Researcher: The target is a bacterial sulfurtransferase, and the site is a helical surface mixing charged and hydrophobic side chains. The binder is an antibody Fv, numbered sequentially along each chain.

Target sequence: MASIEVGGQTIELDEEGYLIDLGSWTREIGEALAKEEDVELTDEHWNIIDFLREYYEEYQIAPAVRVLTKAVKKRLGKDKGNSKYLYSLFPYGPGKQACKYAGLPKPTGCV

Starting design: VH: QVQLVQSGAEVKKPGASVKVSCKAFGYYFLTSEIHWVRQAPGQGLEWVGWINASDGKTNYAQKFQGRVTMTRDTSISTAYMELSRLRSDDTAVYYCARALILLPRLDIWGQGTMVTVSS VL: DIQMTQSPSSVSASVGDRVTIACRASESVDDDLNWYQQRPGKAPQLLIYAANTLKSGVPSRFSGSGSGTDFTLTINSLQPEDFATYYCQQVYSSRWTFGGGTKLEIK

Predicted starting complex, target first:
């Protein structure tokens, strides 16, 4: 059982660094999880994280990366609606990192 | 709890300007667009335009181009709409509403600000 | 700009009835169509997005259908709280537009 400290609270994580109690997620926890992997969350990261959290709220599953890139392309343009852009934000795997920082379960069928 | 709180009712004379504020609570303001939608008494909804809270980019309905200015102050999570050269047919309730950048829908609405333009 | 036409402009119905409201776009908007409910004296509220997806907390008696240019909002088994004005909105283009509204009144 892994953990991190956020605001004086011990937050329990699974072996891969995902939040165990999803309902306890806060923006501060998301920032702390990203910081453990040397990622500073910018507004561009938060656009992705907000999308994932709203998608999960509606469908109870994280979107496939292609669903995410389609949404980004439609709203932010072709130059950002692609893997290259997502890897520039989440260098160790956009699906895995974004879901982790969003306080969502590890993506199904995507590692 | 996510909410938008708008400034109070305004009474203006024709030719004046009005500036309505919209303060956001309970979410990360910079991942949102703030849209402005008006409704004249007894009429339907009319989209005025939006501002990106992060970069300040705007897009206005053609009808309002040249008369409306939307701004924001990120330090206080507040968006503003200023409408100039008012005329009586600008009398309406003005709503602000949030759309998250990647989610094109107005999921949170302010309470509305009545703007009355009369001579 | 994309014109949105709603029909009917008003409808009178009883509690328990099934009501269908139509929305037509002047050109294809794919599934980028939202529905809003506005009760008298209140701000609008998001009801349906992406043509057919209910916002969290919206009762299952509401449903949306359609794509392209023709869209429908259906309310099964009307409840007293459903008497309101309903607006469609396209969010496909850079300038969003609303339909003219459909007022649902108690018979």
């Amino acid at each position: 059982m892994a953990s991190i400290e956020v605001g004086g609270q011990t937050i329990e994580l699974d072996e891969e660094g995902y939040l165990i109690d999803l309902g306890s997620w806060t923006r501060e926890i998301g920032e702390a999880l990203a910081k453990e992997e040397d990622v500073e969350l910018t507004d561009e990261h938060w656009n992705i994280i907000d999308f994932l959290r709203e998608y999960y709220e509606e469908y109870q599953i994280a979107p496939a990366v292609r669903v995410l890139t389609k949404a980004v392309k439609k709203r932010l343009g072709k130059d950002k609606g692609n893997s290259k852009y997502l890897y520039s934000l989440f260098p160790y795997g956009p699906g895995k990192q974004a879901c982790k920082y969003a306080g969502l379960p590890k993506p199904t069928g995507c590692v | 709890q996510v909410q938008l709180v708008q400034s109070g009712a305004e009474v203006k004379k024709p030719g004046a300007s009005v500036k309505v504020s919209c303060k956001a609570f309970g979410y990360y303001f910079l991942t949102s667009e703030i849209h402005w939608v008006r409704q004249a008494p007894g009429q339907g909804l009319e989209w005025v335009g939006w501002i990106n809270a992060s970069d300040g980019k705007t897009n206005y309905a053609q009808k309002f181009q040249g008369r409306v200015t939307m701004t924001r102050d990120t330090s206080i999570s507040t968006a503003y709409m200023e409408l100039s050269r008012l005329r009586s047919d600008d009398t309406a309730v003005y709503y602000c509403a949030r759309a998250l950048i990647l989610l094109p829908r107005l999921d949170i609405w302010g309470q509305g600000t009545m703007v009355t333009v009369s001579s | 700009d994309i014109q949105m036409t709603q029909s009917p402009s008003s409808v009178s119905a009883s509690v328990g009835d099934r009501v269908t409201i139509a929305c037509r776009a002047s050109e294809s908007v794919d599934d980028d169509l939202n529905w809003y409910q506005q009760r008298p004296g209140k701000a609008p509220q998001l009801l349906i997005y992406a043509a057919n997806t209910l916002k969290s907390g919206v009762p299952s008696r509401f449903s949306g259908s359609g794509s392209g240019t023709d869209f429908t909002l259906t309310i099964n088994s009307l409840q007293p709280e459903d008497f309101a004005t309903y607006y469609c909105q396209q969010v496909y283009s850079s300038r969003w537009t609303f339909g003219g509204g459909t007022k649902l009144e108690i018979k």

Modeller: Every structure and binding outcome here is computed from modelled complexes, not measured. Each variant is built on and compared with the reference, the best design so far.

Researcher: Tell me what heavy-chain Y28E + light-chain D32Y + light-chain K55R does to affinity.

Modeller: It lowers predicted affinity sharply, leaving no reliable binding geometry. In the reference, heavy-chain Tyr28 rests against target Arg27, Asp43 and Trp46 and hydrogen-bonds to Asp43. Light-chain Asp32 pairs with target Lys74, while light-chain Lys55 grazes target Glu58. Placing an acid beside Asp43 and removing a salt bridge could both hurt.

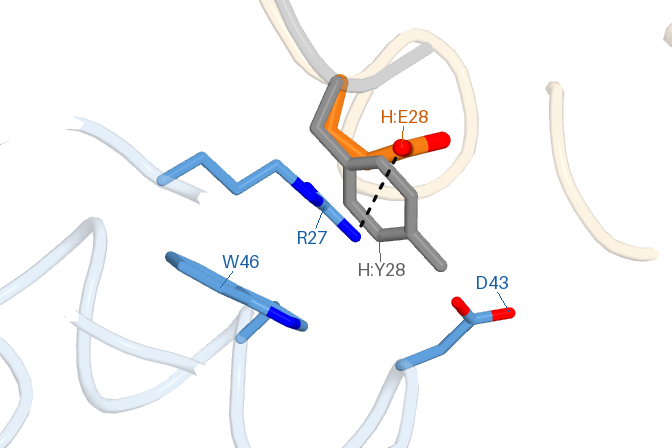
Heavy-chain Y28E is shown with the old side chain gray, the new one orange, and target Arg27, Asp43 and Trp46 blue. These views use one predicted model apiece and draw its polar contacts as dashes; a bond that most other predictions lack is treated as absent in the text.

Researcher: Would heavy-chain Y28N + S54D + L102Y disrupt binding?

Modeller: Yes, predicted binding is severely disrupted, and the Fv cannot be placed with confidence. Heavy-chain Leu102 normally nestles among target Asn47, Ile48, Phe51, Val72, Arg75 and Leu76, where tyrosine may be too bulky. Heavy-chain Tyr28 also loses its ring, and heavy-chain Ser54, which hydrogen-bonds to target Asp43, becomes a potentially repulsive acid.

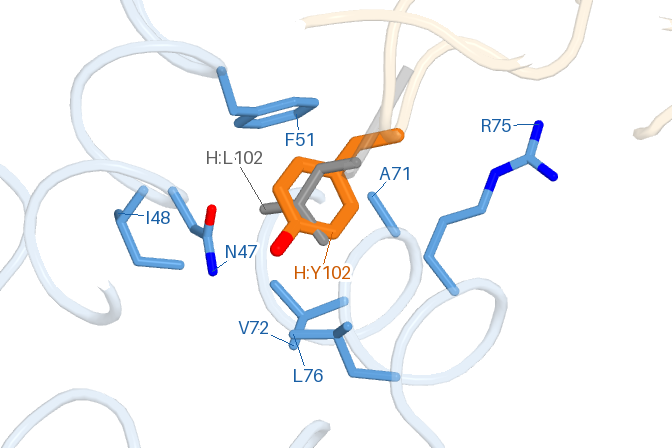
Heavy-chain L102Y is shown among target Ile48, Phe51, Val72 and Leu76.

Researcher: Predict the effect of heavy-chain T31G + heavy-chain P104A + light-chain T53V on complex formation.

Modeller: It is predicted to be strongly disfavoured, with no dependable structure. Glycine cannot reproduce heavy-chain Thr31's hydrogen bond to target Asp50 or its packing against target Trp46 and Asn47. Heavy-chain Pro104 lies against target Arg75 and may stiffen its own loop. Light-chain Thr53 only brushes target Tyr59, though no single replacement can be blamed.

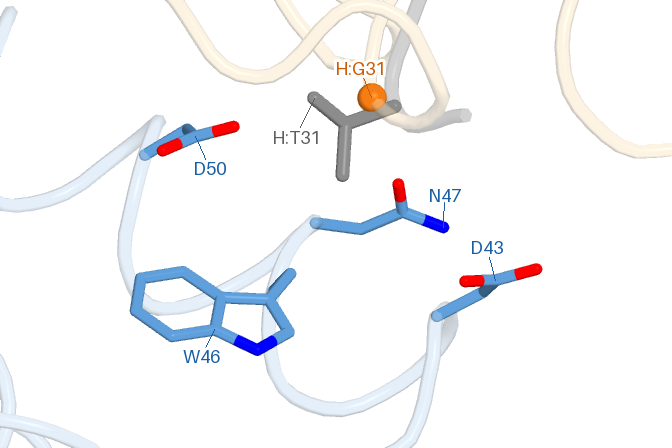
Heavy-chain T31G is shown beside target Trp46, Asn47 and Asp50.

Researcher: What does heavy-chain Y28R alone do to affinity?

Modeller: It greatly lowers predicted affinity. Arginine could in principle pair with target Asp43, but no convincing complex emerges. In this setting it apparently cannot make up for tyrosine's packing and hydrogen bond.

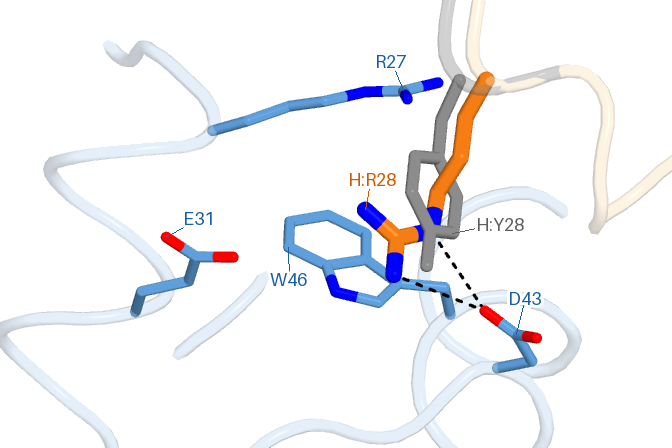
Heavy-chain Y28R is shown near target Arg27, Glu31, Asp43 and Trp46.

Researcher: Would heavy-chain Y28R + L30T + T31S disrupt binding?

Modeller: Yes, binding is predicted to weaken. Heavy-chain Arg28 forms salt bridges with target Glu31 and Asp43, and heavy-chain Thr30 hydrogen-bonds to Asp43 where leucine packs in the reference. Heavy-chain Ser31 keeps the bond to target Asp50 but loses packing there and on target Asn47. The new polar contacts may not repay that lost packing.

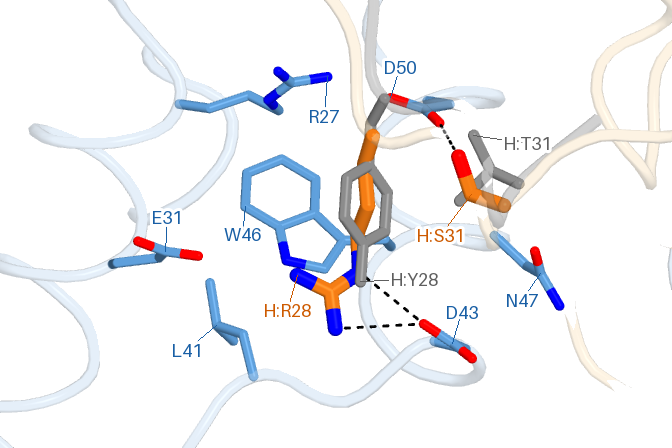
Heavy-chain Y28R + T31S is shown with target Glu31, Asp43, Trp46 and Asp50.

Researcher: Predict how heavy-chain S54H + heavy-chain I101E + light-chain Y49E affects complex formation.

Modeller: It is heavily disfavoured in the prediction, and the arrangement is uncertain. In the reference, heavy-chain Ser54 hydrogen-bonds to target Asp43, and light-chain Tyr49 to target Glu58. Heavy-chain Ile101 touches target Asn47 and makes a backbone hydrogen bond to target Arg75. Two added acids may suit this acid-rich surface poorly.

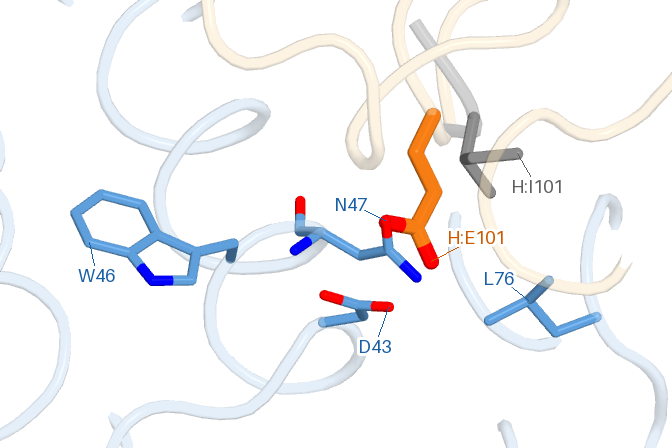
Heavy-chain I101E, overlaid on the reference pose, is shown near target Asp43, Trp46, Asn47 and Leu76.

Researcher: Tell me what heavy-chain Y28R + L30R + T31S does to affinity.

Modeller: It raises predicted affinity, and this variant becomes the reference. Heavy-chain Arg28 and Arg30 both pack against target Asp43, like the residues they replace, and now form salt bridges with it. Heavy-chain Ser31 retains the hydrogen bond to target Asp50. Only position 30 differs from the Thr30 variant, so arginine accounts for that difference, probably by combining reach with positive charge.

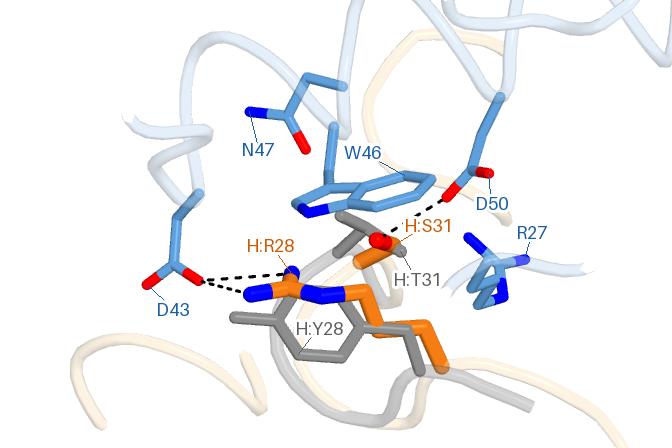
Heavy-chain Y28R + T31S is shown with target Arg27, Asp43, Trp46 and Asp50.

Researcher: Would light-chain Y49I disrupt binding?

Modeller: No, it enhances predicted binding and joins the reference. This framework position gives up its hydrogen bond to target Glu58 and now just skims it. Meanwhile light-chain Thr53 gains packing and a hydrogen bond with target Tyr59. The smaller side chain may let the neighbouring loop settle closer.

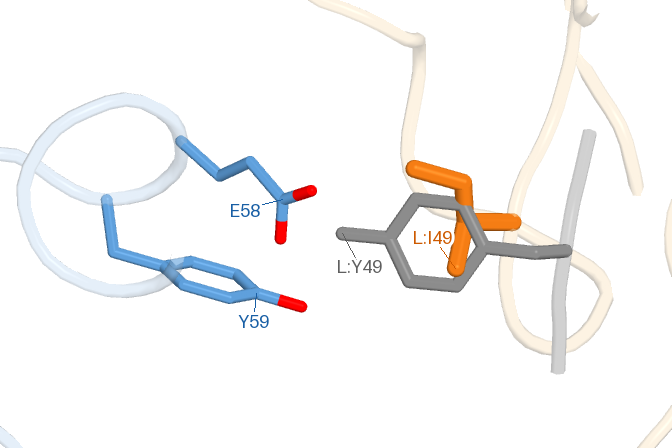
Light-chain Y49I is shown beside target Glu58 and Tyr59.

Researcher: Predict the effect of heavy-chain S54D + L100H + L102Y on complex formation.

Modeller: It is expected to be strongly disfavoured, with no trustworthy pose. Heavy-chain Leu100, which lies against target Glu54, turns polar. S54D and L102Y again appear together in a large loss, suggesting repulsion at target Asp43 or crowding around target Phe51, but their effects remain unseparated.

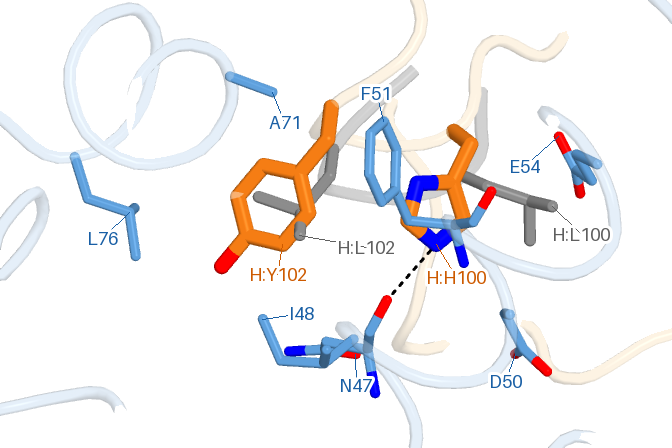
Heavy-chain L100H + L102Y is shown with target Ile48, Asp50, Phe51 and Glu54.

Researcher: What does heavy-chain R28L + heavy-chain I101Q + light-chain T53Y do to affinity?

Modeller: Predicted affinity drops steeply, and no clear binding mode remains. Leucine cannot keep heavy-chain Arg28's salt bridge to target Asp43. The other replacements may disturb heavy-chain Ile101's packing against target Asn47 and light-chain Thr53's hydrogen bond to target Tyr59.

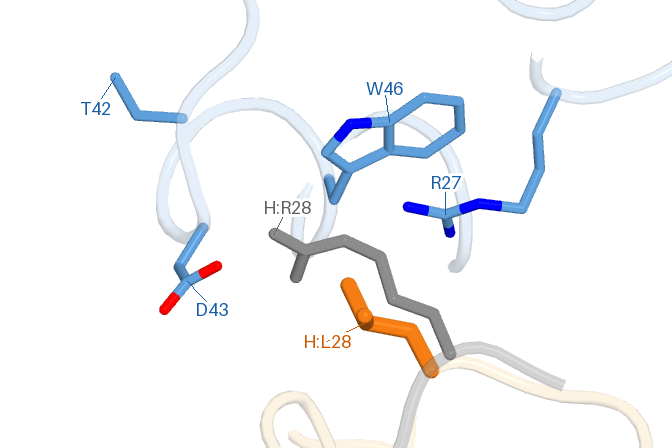
Heavy-chain R28L is shown near target Arg27, Asp43 and Trp46.

Researcher: Would heavy-chain L100Y + heavy-chain L103D + light-chain Y92F disrupt binding?

Modeller: Yes, modelled binding is badly disrupted. Heavy-chain Tyr100 adds a hydrogen bond to target Glu54, but heavy-chain Asp103 loses leucine's packing against target Phe51 and Glu54. Light-chain position 92 loses a faint contact with target Lys74, and light-chain Thr53 its bond to target Tyr59. Putting an acid beside an aromatic ring and another acid is a plausible cause.

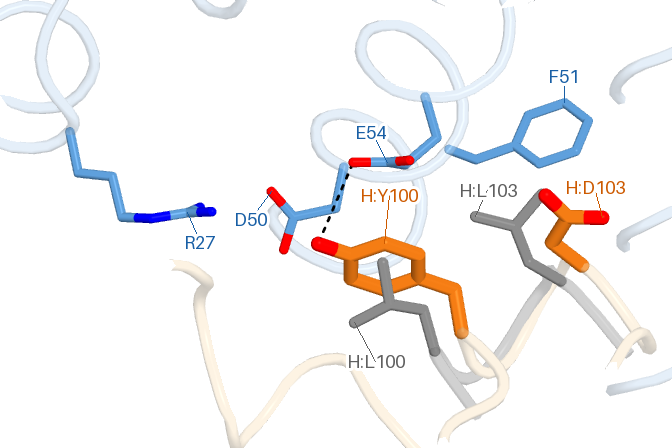
Heavy-chain L100Y + L103D is shown with target Asp50, Phe51 and Glu54.

Researcher: Predict how heavy-chain I101M + heavy-chain R105Y + light-chain Y92N affects complex formation.

Modeller: It is predicted to be much less favourable, and the Fv shifts. Heavy-chain Tyr105 loses arginine's salt bridge to target Glu58. Heavy-chain Met101 keeps the backbone bond to target Arg75 but leaves target Asn47, and light-chain Asn92 makes no lasting contact. Heavy-chain Arg28 and Arg30 also lose packing on target Asp43, so the cost may be spread across the interface.

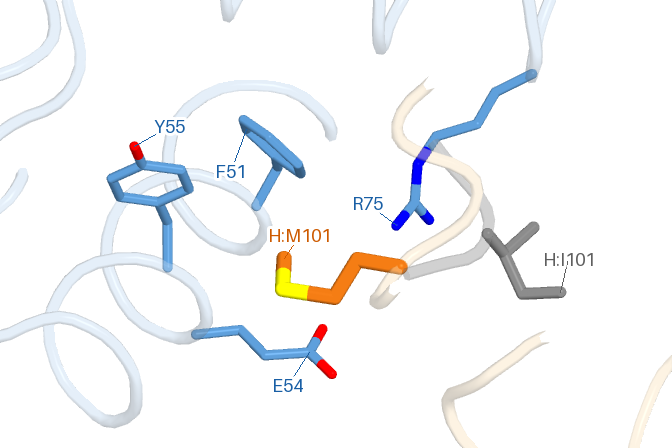
Heavy-chain I101M, with the reference overlaid on the new pose, is shown near target Phe51, Glu54, Tyr55 and Arg75.

Researcher: Tell me what heavy-chain R28N + R30T + L100M does to affinity.

Modeller: It lowers computed affinity a great deal. Both salt bridges to target Asp43 vanish, and heavy-chain Asn28's new hydrogen bonds to target Arg27 and Asp50 apparently do not compensate. Heavy-chain Met100 packs against target Asp50 instead of Glu54, and heavy-chain Leu102 loses contact with target Asn47.

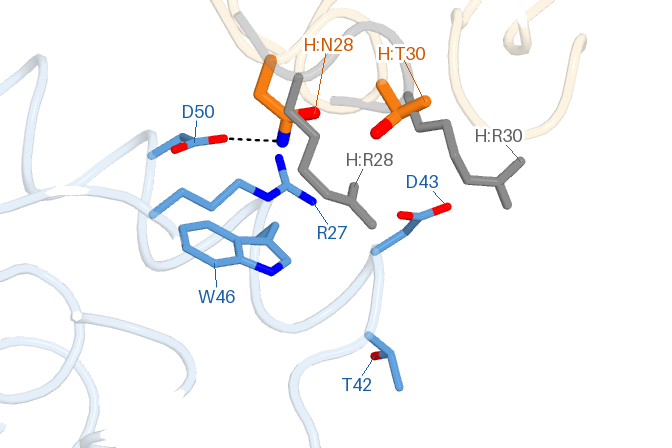
Heavy-chain R28N + R30T is shown beside target Arg27, Asp43 and Asp50.

Researcher: Would heavy-chain Y27Q + heavy-chain I101H + light-chain I49E disrupt binding?

Modeller: No, predicted binding looks about the same, so the reference stays. Heavy-chain Gln27 grazes target Arg27, heavy-chain His101 keeps the backbone bond to target Arg75 without the Asn47 packing, and light-chain Glu49 hydrogen-bonds to target Tyr59. Heavy-chain Arg28 switches its salt bridge from target Asp43 to Glu54. Gains and losses may cancel, and glutamate at light-chain 49 seems tolerable in this company.

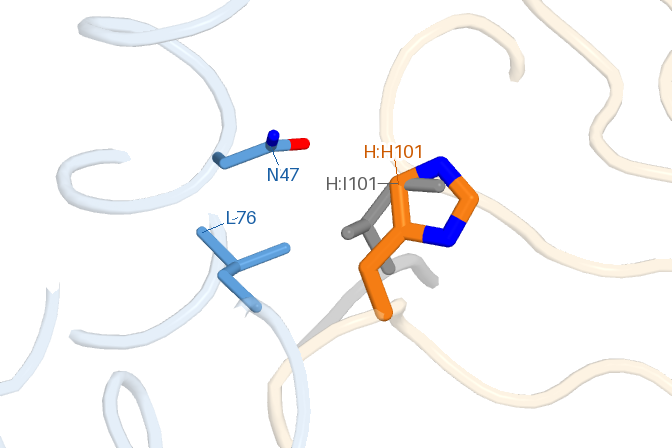
Heavy-chain I101H is shown with target Asn47 and Leu76.

Researcher: Predict the effect of heavy-chain L103F + heavy-chain D107S + light-chain T53F on complex formation.

Modeller: It is predicted to be strongly favoured, and all three replacements are kept. Heavy-chain Phe103 preserves packing against target Phe51 and Glu54 and also reaches Tyr55. Heavy-chain Ser107 removes a negative charge near target Glu54, which gains a salt bridge with heavy-chain Arg98. Light-chain Phe53 lies against target Tyr59 without threonine's hydrogen bond. Broader aromatic packing and relieved repulsion probably help, but their shares are unknown.

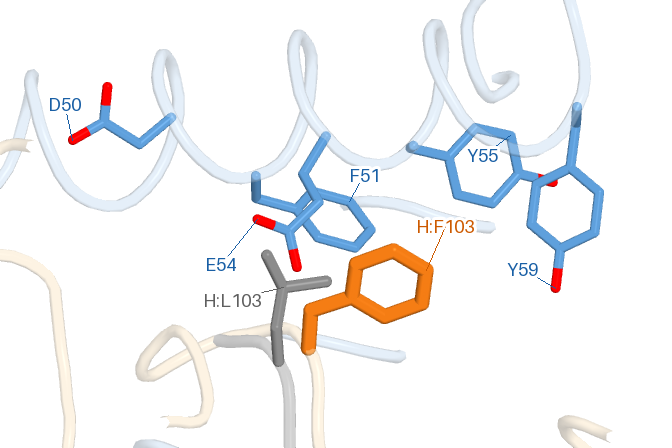
Heavy-chain L103F is shown among target Phe51, Glu54 and Tyr55.

Researcher: Which design is best overall?

Modeller: That last variant, predicted to bind far better than the start. It carries heavy-chain Y28R + L30R + T31S + L103F + D107S and light-chain Y49I + T53F.

Final design: VH: QVQLVQSGAEVKKPGASVKVSCKAFGYRFRSSEIHWVRQAPGQGLEWVGWINASDGKTNYAQKFQGRVTMTRDTSISTAYMELSRLRSDDTAVYYCARALILFPRLSIWGQGTMVTVSS VL: DIQMTQSPSSVSASVGDRVTIACRASESVDDDLNWYQQRPGKAPQLLIIAANFLKSGVPSRFSGSGSGTDFTLTINSLQPEDFATYYCQQVYSSRWTFGGGTKLEIK

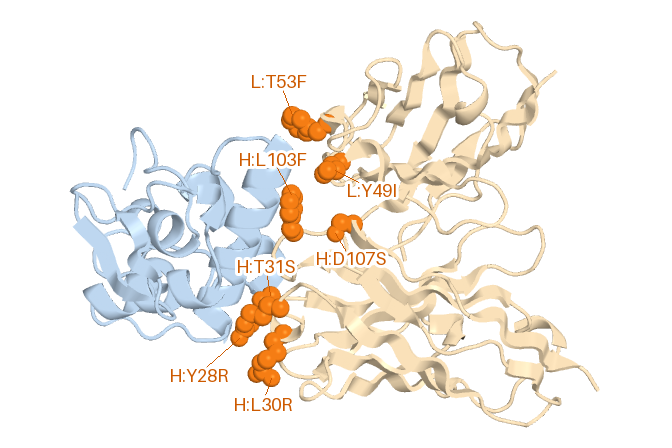
The whole final complex is shown with the target pale blue, the binder pale orange, and side chains differing from the start as orange spheres.

Researcher: What does this target want from a binder?

Modeller: The predictions favour a hydrophobic centre, with heavy-chain Leu102 among target Ile48, Phe51, Val72 and Leu76, and heavy-chain Phe103 against target Phe51 and Tyr55. Nearby, they prefer isoleucine to tyrosine at light-chain 49 and accommodate light-chain Phe53 against target Tyr59.

Around that centre they favour complementary charges: heavy-chain Arg28 and Arg30 together at target Asp43, heavy-chain Arg98 and Arg105 at the target's Glu54 and Glu58 patch, heavy-chain Glu33 at target Arg75, and light-chain Asp32 at target Lys74. Small hydroxyl side chains at heavy-chain 31 and 54 supply hydrogen bonds to target Asp50 and Asp43.

They argue against acids at heavy-chain 28, 54, 103 and 107, tyrosine at heavy-chain 102 or 105, and heavy-chain Arg28 without Arg30. Most of those cautions come from combined replacements, so they apply most firmly to the combinations.